The starting design is a 91-residue minibinder that lays a four-stranded sheet against its target, a response regulator receiver domain-containing protein from Pedobacter. All structures and binding outcomes described here come from computation, not measurement.

Target sequence: MKKVYLIDDDEVFVFLTKRIIEKSNANVSIQVFTNGQDAIDHLMDIALDKDALPDVILLDLNMPVMDGWEFLEAYQYIEFANKRPDLYIVTSSISPHEIERAKHLKIVNEFIVKPLAKEKFIEIISNL

Starting design: MSREEIREIAEKVNEEHKKEVRKYFEERGKLKYMYASLDLAYEDKKTVIYLYLSVVEQDDENDTITETVITITISEKGEILKKETQIIEYN

Predicted structure:
């Protein structure tokens, strides 16, 4: 079973992602964090537990408490026992500046503008 | 105009837009979820406002889920630069 973290306060995106999983019969579990701080605290707690790490993180940029950029700043310094989870930015932002900024981050696999297509989600899971 | 003043105006516009869209979809009777976000970006020495709105409609009888995504790009002077609507099915 692949483990996905959704770091996003967007209840529409969470609902739709669950719908994609259901309709595709994907063997995927999801855990939702509605702000960056809760997610970073959790990841720091489990960083050295190879069996607890997610396979992929889907990160939104616009969140309360700690936004996605602030999350990435903290996340890049976490030392994981094994391979770092694959991380995709999935966000409503179409800002050229943010897209360009993300292209230069090696910890980010891809910048994806919402909506997230079913085929793209399946592709992300298949690359794990 | 300061970035803070622009954000306050953008937030007010966003709230009015959300109310209009919510009313429209509530009258259709299948509104399940609605999410909105607001971004300000500094581009070409000007602030640009990005509004994003997503609406989910669910029809339990036909097991259909439809998302309507509305994006609006607004200048710092309040002019609409771009408006797009996408409709996506999750059936």
């Amino acid at each position: 079973m692949k483990k996905v973290y959704l770091i996003d306060d967007d209840e529409v995106f969470v609902f739709l992602t669950k719908r994609i999983i259901e309709k595709s019969n994907a063997n995927v579990s999801i855990q939702v964090f509605t702000n960056g701080q809760d997610a970073i605290d959790h990841l720091m707690d489990i960083a050295l537990d190879k069996d607890a790490l997610p396979d992929v993180i889907l990160l939104d940029l616009n969140m309360p408490v700690m936004d996605g950029w602030e999350f990435l700043e903290a996340y890049q310094y976490i030392e994981f026992a094994n391979k770092r989870p694959d991380l995709y930015i999935v966000t409503s932002s179409i800002s050229p500046h943010e897209i360009e900024r993300a292209k230069h981050l090696k910890i980010v696999n891809e910048f994806i503008v919402k909506p997230l297509a079913k085929e793209k989600f399946i592709e992300i899971i298949s690359n794990l | 105009m300061s970035r803070e003043e622009i954000r306050e105006i953008a937030e007010k516009v966003n709230e009015e837009h959300k109310k209009e869209v919510r009313k429209y979809f509530e009258e259709r009777g299948k509104l399940k979820y609605m999410y909105a976000s607001l971004d300000l970006a500094y581009e070409d020495k000007k602030t640009v406002i990005y509004l994003y709105l997503s609406v989910v409609e669910q029809d339990d009888e036909n097991d259909t889920i439809t998302e309507t995504v509305i994006t609006i790009t607004i200048s710092e002077k309040g002019e609409i630069l771009k408006k797009e609507t996408q409709i996506i099915e999750y059936n």

The binder's Tyr33, Val56, Ile65 and Glu67 cover a target helix bearing Val12, Phe15 and Leu16, while its Asp63 forms salt bridges with that helix's Arg19 and Lys23. The sheet also meets target loops around Asp9, Ser92 to Ser95, and Lys114 to Pro115. Each step edits the incumbent, the best design so far, and is judged against it. Edited residues always belong to the binder, and the partners they touch to the target.

The first step is Lys32→Arg + Glu43→Lys + Val56→Leu. Lys32 rests against target Phe15, Glu43 against Pro96, and Val56 against Val12, Phe15 and Leu16. The combination is predicted to be tolerated, with no gain, so the incumbent stays. Leu56 keeps all three hydrophobic partners, while Arg32 only grazes Phe15 and Lys43 has no lasting contact. The binder's Tyr90 also loses its contacts with target Arg19 and Ile20, apparently at little net cost.

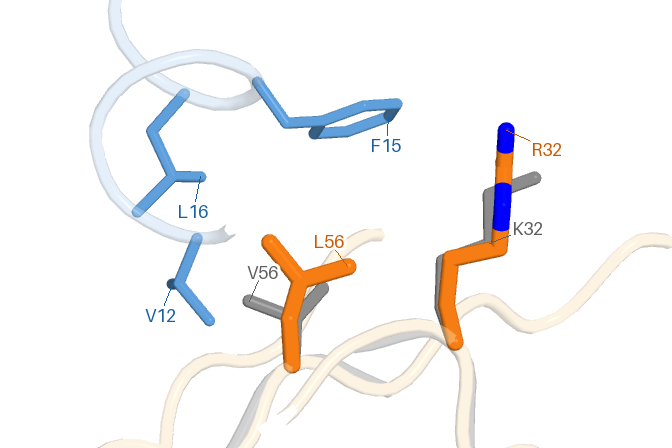
Val56→Leu and Lys32→Arg beside target Val12, Phe15 and Leu16, with old side chains gray, new ones orange and target residues blue. These views use one predicted model apiece and draw its polar contacts as dashes; the text follows the consensus of the predictions, so the two can differ.

Next comes Asp39→Asn + Tyr52→Leu + Thr73→Phe. Asp39 lies near the like-charged target Glu98, Tyr52 contacts Ser92 and Lys114, and Thr73 brushes Ile94. This design comes out behind in the prediction and is set aside. Leu52 loses Lys114 and scarcely reaches Ser92, and Phe73 finds no regular partner. The lost packing may outweigh both the relief of charge repulsion and new hydrogen bonds from the binder's Tyr50 to the target backbone.

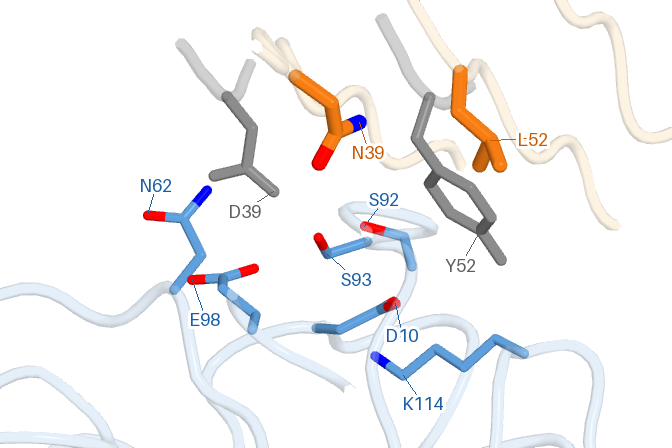
Asp39→Asn and Tyr52→Leu near target Ser92, Ser93, Glu98 and Lys114.

Ala41→Leu enlarges a first-strand residue that only just reaches target Ser95. The edit is predicted to stabilize the complex, and this design becomes the incumbent. Leu41 lies against both Ile94 and Ser95, and the binder's Asp39 is no longer close to Glu98. The longer nonpolar side chain probably fills space beside this loop that a methyl group leaves empty.

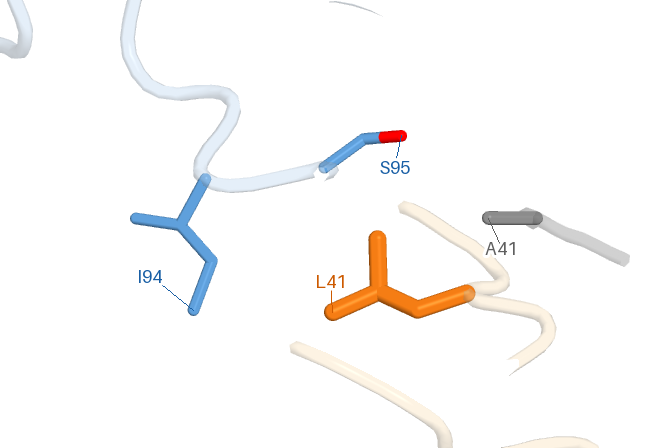
Ala41→Leu with target Ile94 and Ser95.

Tyr42→Thr alters the neighboring residue, which has no persistent target contact. Predicted binding is essentially unchanged, and Tyr42 stays. Threonine makes no contact either. Consecutive side chains in a strand point to opposite faces, so this one probably faces away from the interface.

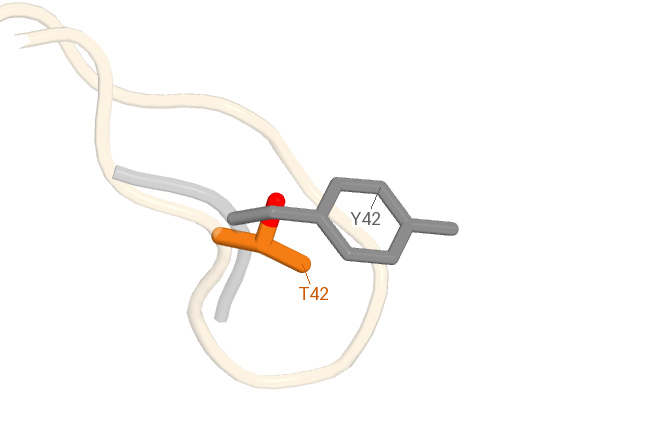
Tyr42→Thr, with no target residue near enough to be drawn.

In Tyr50→His + Gln58→Met + Ile65→Leu, the original residues contact target Ile94, the fringe of Phe15, and both Phe15 and Arg19, respectively. The result is expected to be a weaker binder and is dropped. His50 still touches Ile94, Met58 makes only glancing contacts, and Leu65 adds Leu16. The contacts do not explain the decline.

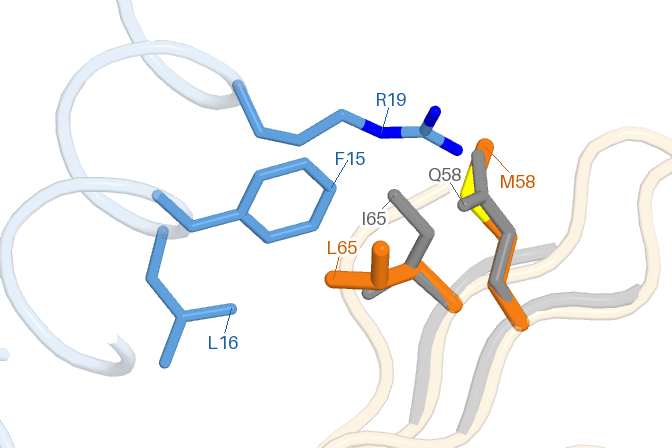
Ile65→Leu and Gln58→Met beside target Phe15, Leu16 and Arg19.

The next step, Tyr50→Arg + Tyr52→Phe + Val56→Ile, changes the second strand where it meets target Ile94, then Ser92 and Lys114, then Val12, Phe15 and Leu16. It is predicted to be severely damaging, and the incumbent stands. Arg50 keeps Ile94 and hydrogen-bonds to the Ser92 backbone, and Ile56 keeps its partners, but Phe52 loses Lys114. The binder's Tyr90 also lets go of Arg19 and Ile20, though that was tolerated in the first step. The lost lysine contact is one possible cause among several.

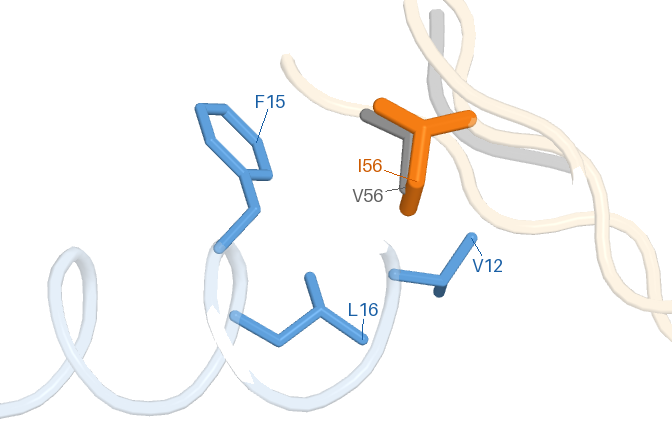
Val56→Ile against target Val12, Phe15 and Leu16.

Met34→Trp + Thr64→Glu + Val69→Leu follows. Met34 skims target Glu11 and Val12, Thr64 skims Arg19, and Val69 sits against Pro115. The design comes out level in the prediction and is not kept. Trp34 and Glu64 remain marginal, and Leu69 still meets Pro115. Added bulk or charge seems to achieve little when it engages nothing new.

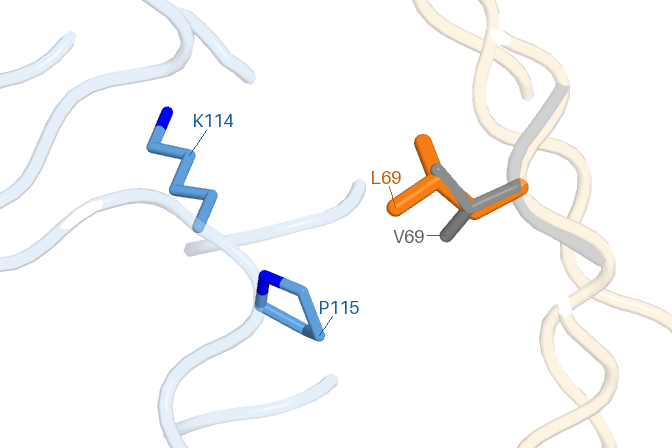
Val69→Leu beside target Lys114 and Pro115.

In Tyr33→Leu + Asp60→Glu + Ile65→Val, Tyr33 covers target Glu11, Val12 and Phe15, Asp60 lies in a loop without a stable partner, and Ile65 contacts Phe15 and Arg19. This design comes out ahead in the prediction and becomes the incumbent, carrying all three edits forward. Leu33 and Val65 keep the same partners, and Glu60 remains free. Smaller aliphatic groups may fit more comfortably around Phe15, but the contacts show no clear cause and no single edit can take the credit.

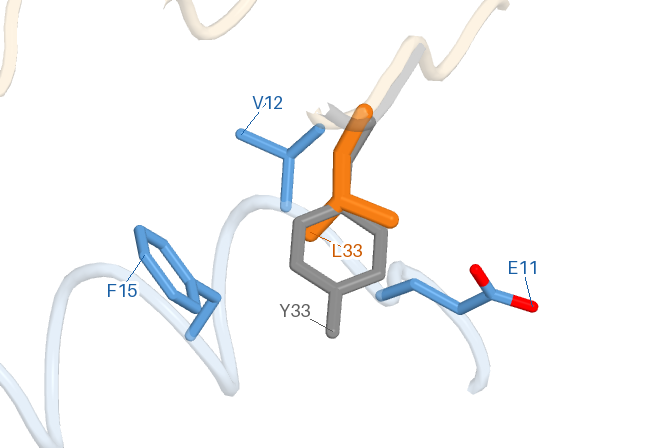
Tyr33→Leu against target Glu11, Val12 and Phe15.

Tyr35→Phe removes the hydroxyl from a residue that hydrogen-bonds to target Asp9 and lies against Asp9, Asp10 and Val12. The edit is predicted to be tolerated, without displacing the incumbent. Phe35 loses Asp9 but retains Asp10 and Val12, which suggests that the ring's packing matters more than the hydrogen bond.

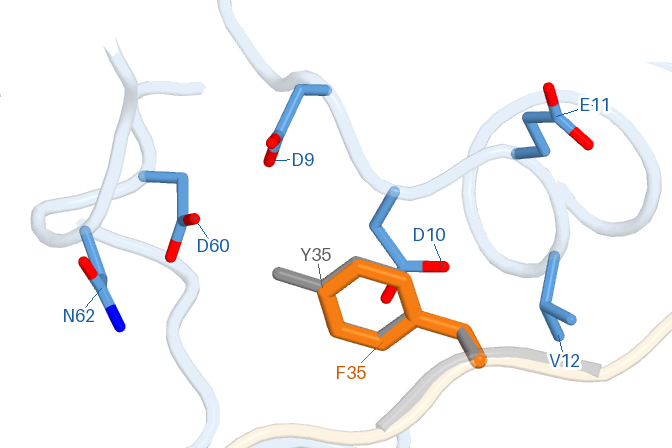
Tyr35→Phe near target Asp9, Asp10 and Val12.

Glu67→Arg reverses the charge of a third-strand residue resting on target Leu16. It is predicted to destabilize the complex greatly and is rejected. Arg67 keeps Leu16 and even adds Pro115, so lost contact is not the explanation. A bulky, positively charged group is probably hard to accommodate among these nonpolar residues, particularly with target Arg19 and Lys114 in the same region.

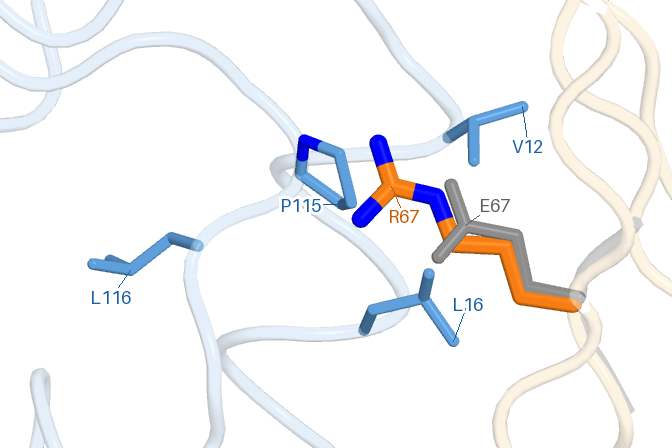
Glu67→Arg among target Val12, Leu16, Pro115 and Leu116.

The following step is Leu41→Val + Ser54→Asn + Gln58→Phe. Leu41 contacts target Ile94 and Ser95, while Ser54 and Gln58 lightly touch Val12 and Phe15, respectively. A much weaker binder is expected, so the edits are discarded. Asn54 gains firmer contact with Val12 and Phe58 grazes Arg19, but Val41 loses Ile94 and hardly reaches Ser95. Elsewhere, the binder's Ser37 loses its hydrogen bond to Ser92, its Tyr52 leaves Lys114, and its Asp39 gives up a hydrogen bond to Asn62 and again approaches Glu98. This whole side of the interface seems to loosen, perhaps partly because valine is too short.

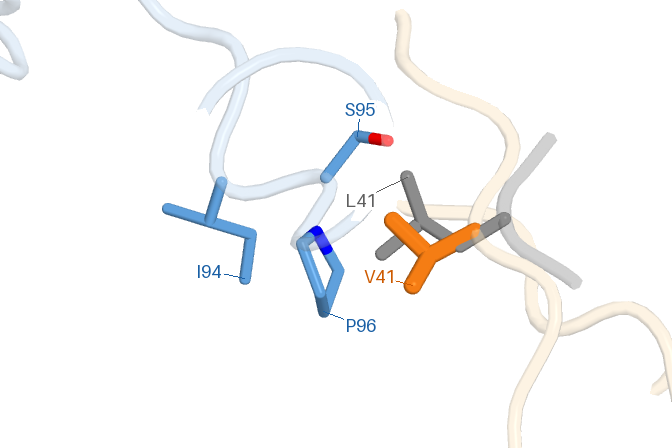
Leu41→Val beside target Ile94, Ser95 and Pro96.

Met34→Asn + Ser37→Ala + Gln86→Met replaces residues that, in order, brush target Val12, hydrogen-bond to Ser92 and brush Pro115. The design falls far behind in the prediction and is abandoned. Asn34 stays peripheral and Met86 settles against Pro115, but Ala37 cannot form the hydrogen bond. The binder's Tyr35 also loses Asp9, while its Asp39 gains a bond to Ser93. Since Tyr35→Phe lost Asp9 harmlessly, the missing serine hydroxyl is a likelier cause, although asparagine, a poor strand former, could also contribute.

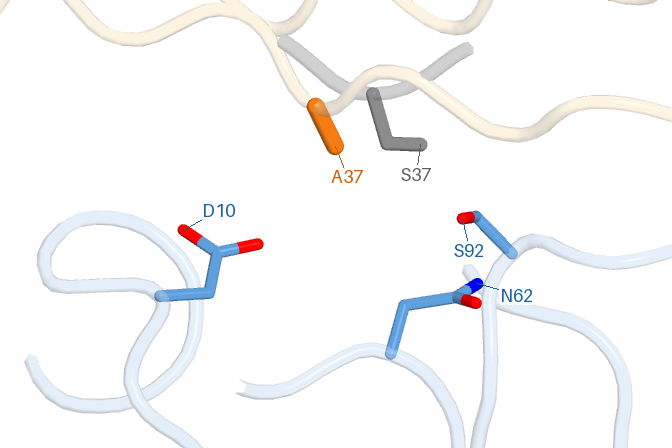
Ser37→Ala near target Asp10, Asn62 and Ser92.

In Leu41→Ile + Tyr52→Trp + Val69→Ile, the outgoing residues contact target Ile94 and Ser95, Ser92 and Lys114, and Pro115, respectively. The prediction shows no appreciable change, and the incumbent remains. Every one of these contacts survives. Tryptophan reaches Lys114 where leucine and phenylalanine did not, suggesting that position 52 suits a long aromatic side chain with a polar group.

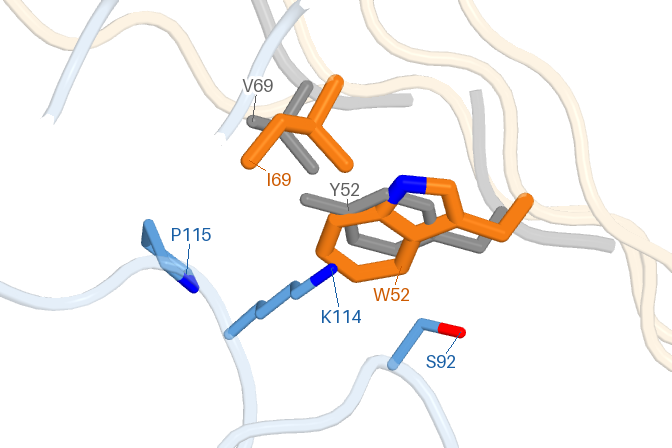
Tyr52→Trp and Val69→Ile with target Ser92, Lys114 and Pro115.

Glu67→Leu puts a nonpolar side chain where glutamate meets target Leu16. The edit is predicted to be neutral and is not adopted. Leu67 keeps that contact, and the binder's Tyr90 gains a hydrogen bond to the backbone of target Leu116. The negative charge thus appears dispensable, so arginine's penalty more likely came from its own size or charge.

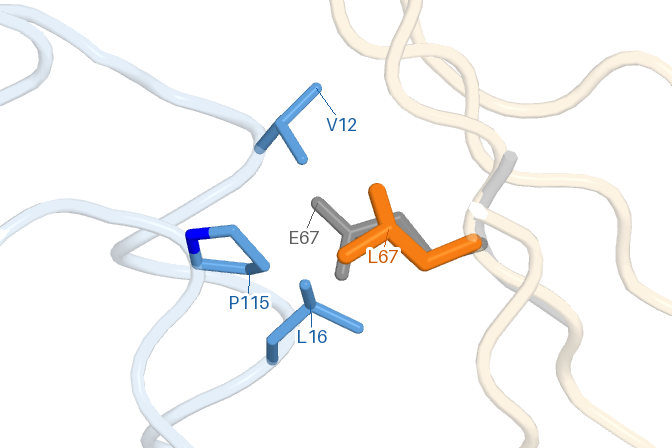
Glu67→Leu near target Val12, Leu16 and Pro115.

Tyr90→Phe changes a loop residue that lies against target Leu16 and Ile20 and makes a backbone hydrogen bond with Arg19. Predicted binding holds steady, and tyrosine stays. Phe90 preserves all of these interactions, presumably because none needs the hydroxyl.

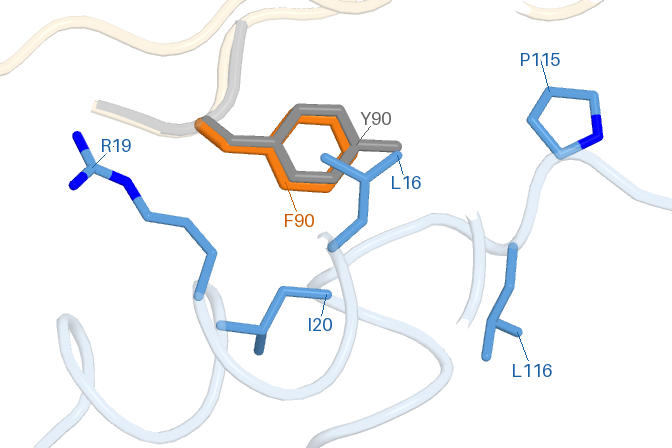
Tyr90→Phe beside target Leu16, Arg19 and Ile20.

Asp39→Ser shortens the residue that hydrogen-bonds to target Asn62. This is predicted to be tolerated but brings no advance, leaving the incumbent in place. Ser39 makes only faint contact with Asn62. The bond may be worth little, or its loss may be offset by removing a charge from an acidic neighborhood.

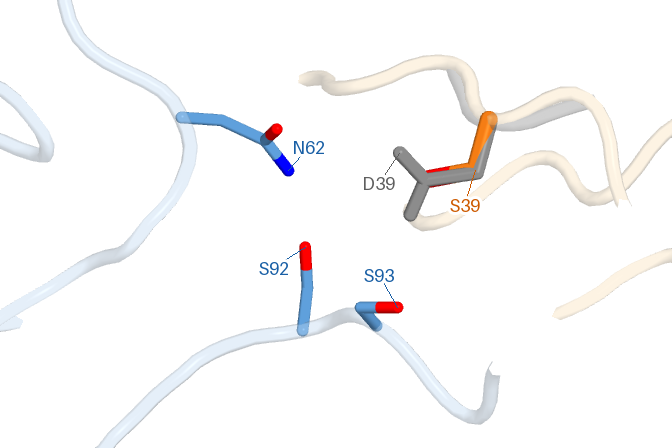
Asp39→Ser near target Asn62, Ser92 and Ser93.

Tyr50→Phe takes the hydroxyl off the ring that contacts target Ile94. The two designs are about even in the prediction, so Tyr50 is retained. Phe50 meets Ile94 just as tyrosine does. A six-membered aromatic ring seems sufficient here, whereas the more polar histidine and arginine appeared only in combinations that fell behind.

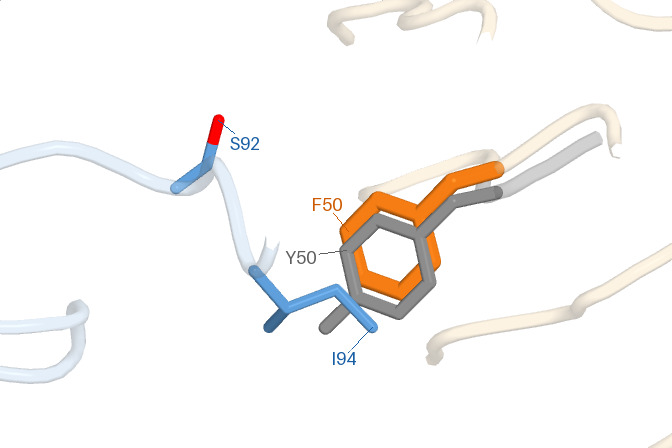
Tyr50→Phe with target Ser92 and Ile94.

Tyr35→Phe + Gln58→His + Glu67→Pro involves the residue bonded to target Asp9, one at the edge of Phe15, and one on Leu16. The set is predicted to be damaging and is not carried forward. Phe35 keeps its packing without the hydrogen bond, His58 grazes Arg19, and Pro67 still touches Leu16. The binder's Tyr90 loses its backbone bond to Arg19, while its Asn91 gains one to target Lys118. Because Tyr35→Phe alone was tolerated, suspicion falls on the other edits, especially proline, which lacks the backbone NH used in strand pairing.

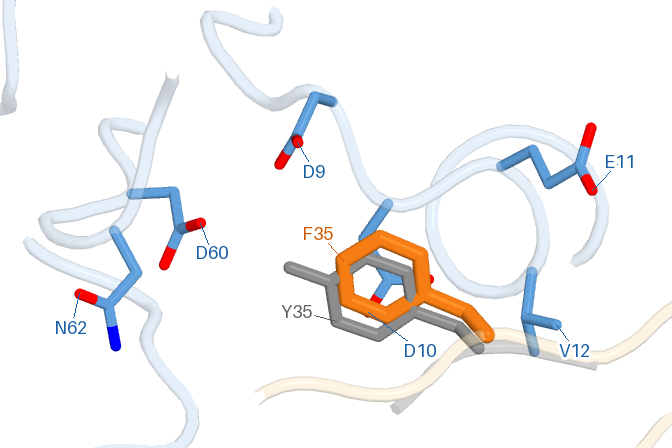
Tyr35→Phe among target Asp9, Asp10, Val12 and Asn62.

In Lys32→Glu + Tyr35→Met + Val69→Ala, Lys32 contacts target Phe15, Tyr35 contacts Asp9, Asp10 and Val12, and Val69 contacts Pro115. The edits are predicted to destabilize the complex, and the incumbent holds. Glu32 leaves Phe15, Met35 loses Asp9, and Ala69 scarcely reaches Pro115. The binder's Asp39 also trades Asn62 for Ser93 and comes near Glu98. Thinner packing at several sites probably adds up.

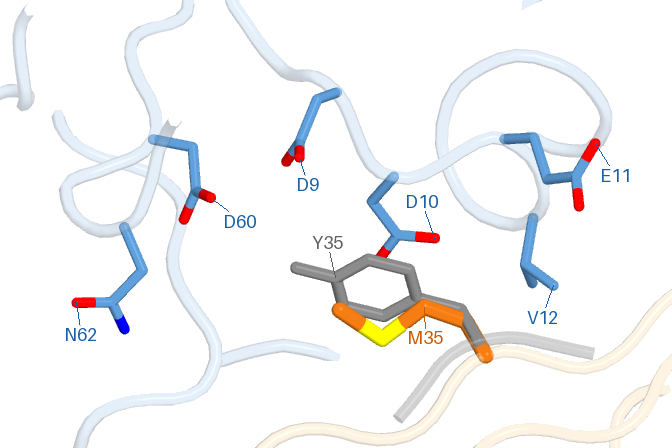
Tyr35→Met near target Asp9, Asp10 and Val12.

The best design overall carries Ala41→Leu together with Tyr33→Leu + Asp60→Glu + Ile65→Val. It is expected to be a stronger binder than the starting design, and its interface is modelled with confidence.

Final design: MSREEIREIAEKVNEEHKKEVRKYFEERGKLKLMYASLDLLYEDKKTVIYLYLSVVEQDEENDTVTETVITITISEKGEILKKETQIIEYN

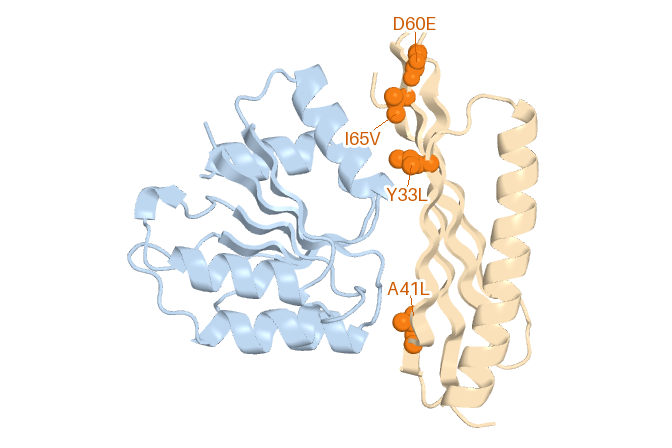
The final complex, with the target pale blue, the binder pale orange and side chains that differ from the start as orange spheres.

Against this target, the predictions favor a sheet that covers the helix's Val12, Phe15 and Leu16 with compact nonpolar side chains, as binder Leu33, Val56 and Val65 do. Binder position 67 accepts glutamate or leucine, and position 90 tyrosine or phenylalanine. The salt bridges from binder Asp63 to target Arg19 and Lys23 persist, though their value is untested.

At the target's loops, the predictions favor leucine or isoleucine at binder position 41 to reach Ile94 and Ser95, and tyrosine or phenylalanine at 35 and 50. Less directly, they support serine at 37 to bond with Ser92, tyrosine or tryptophan at 52 to reach Lys114, and valine, leucine or isoleucine at 69 against Pro115. The clearest thing to avoid is arginine at 67. Combined edits also caution against proline there, replacing Gln58, removing the Ser37 hydroxyl, and shortening the side chains at 41, 52 or 69 until they no longer reach the target.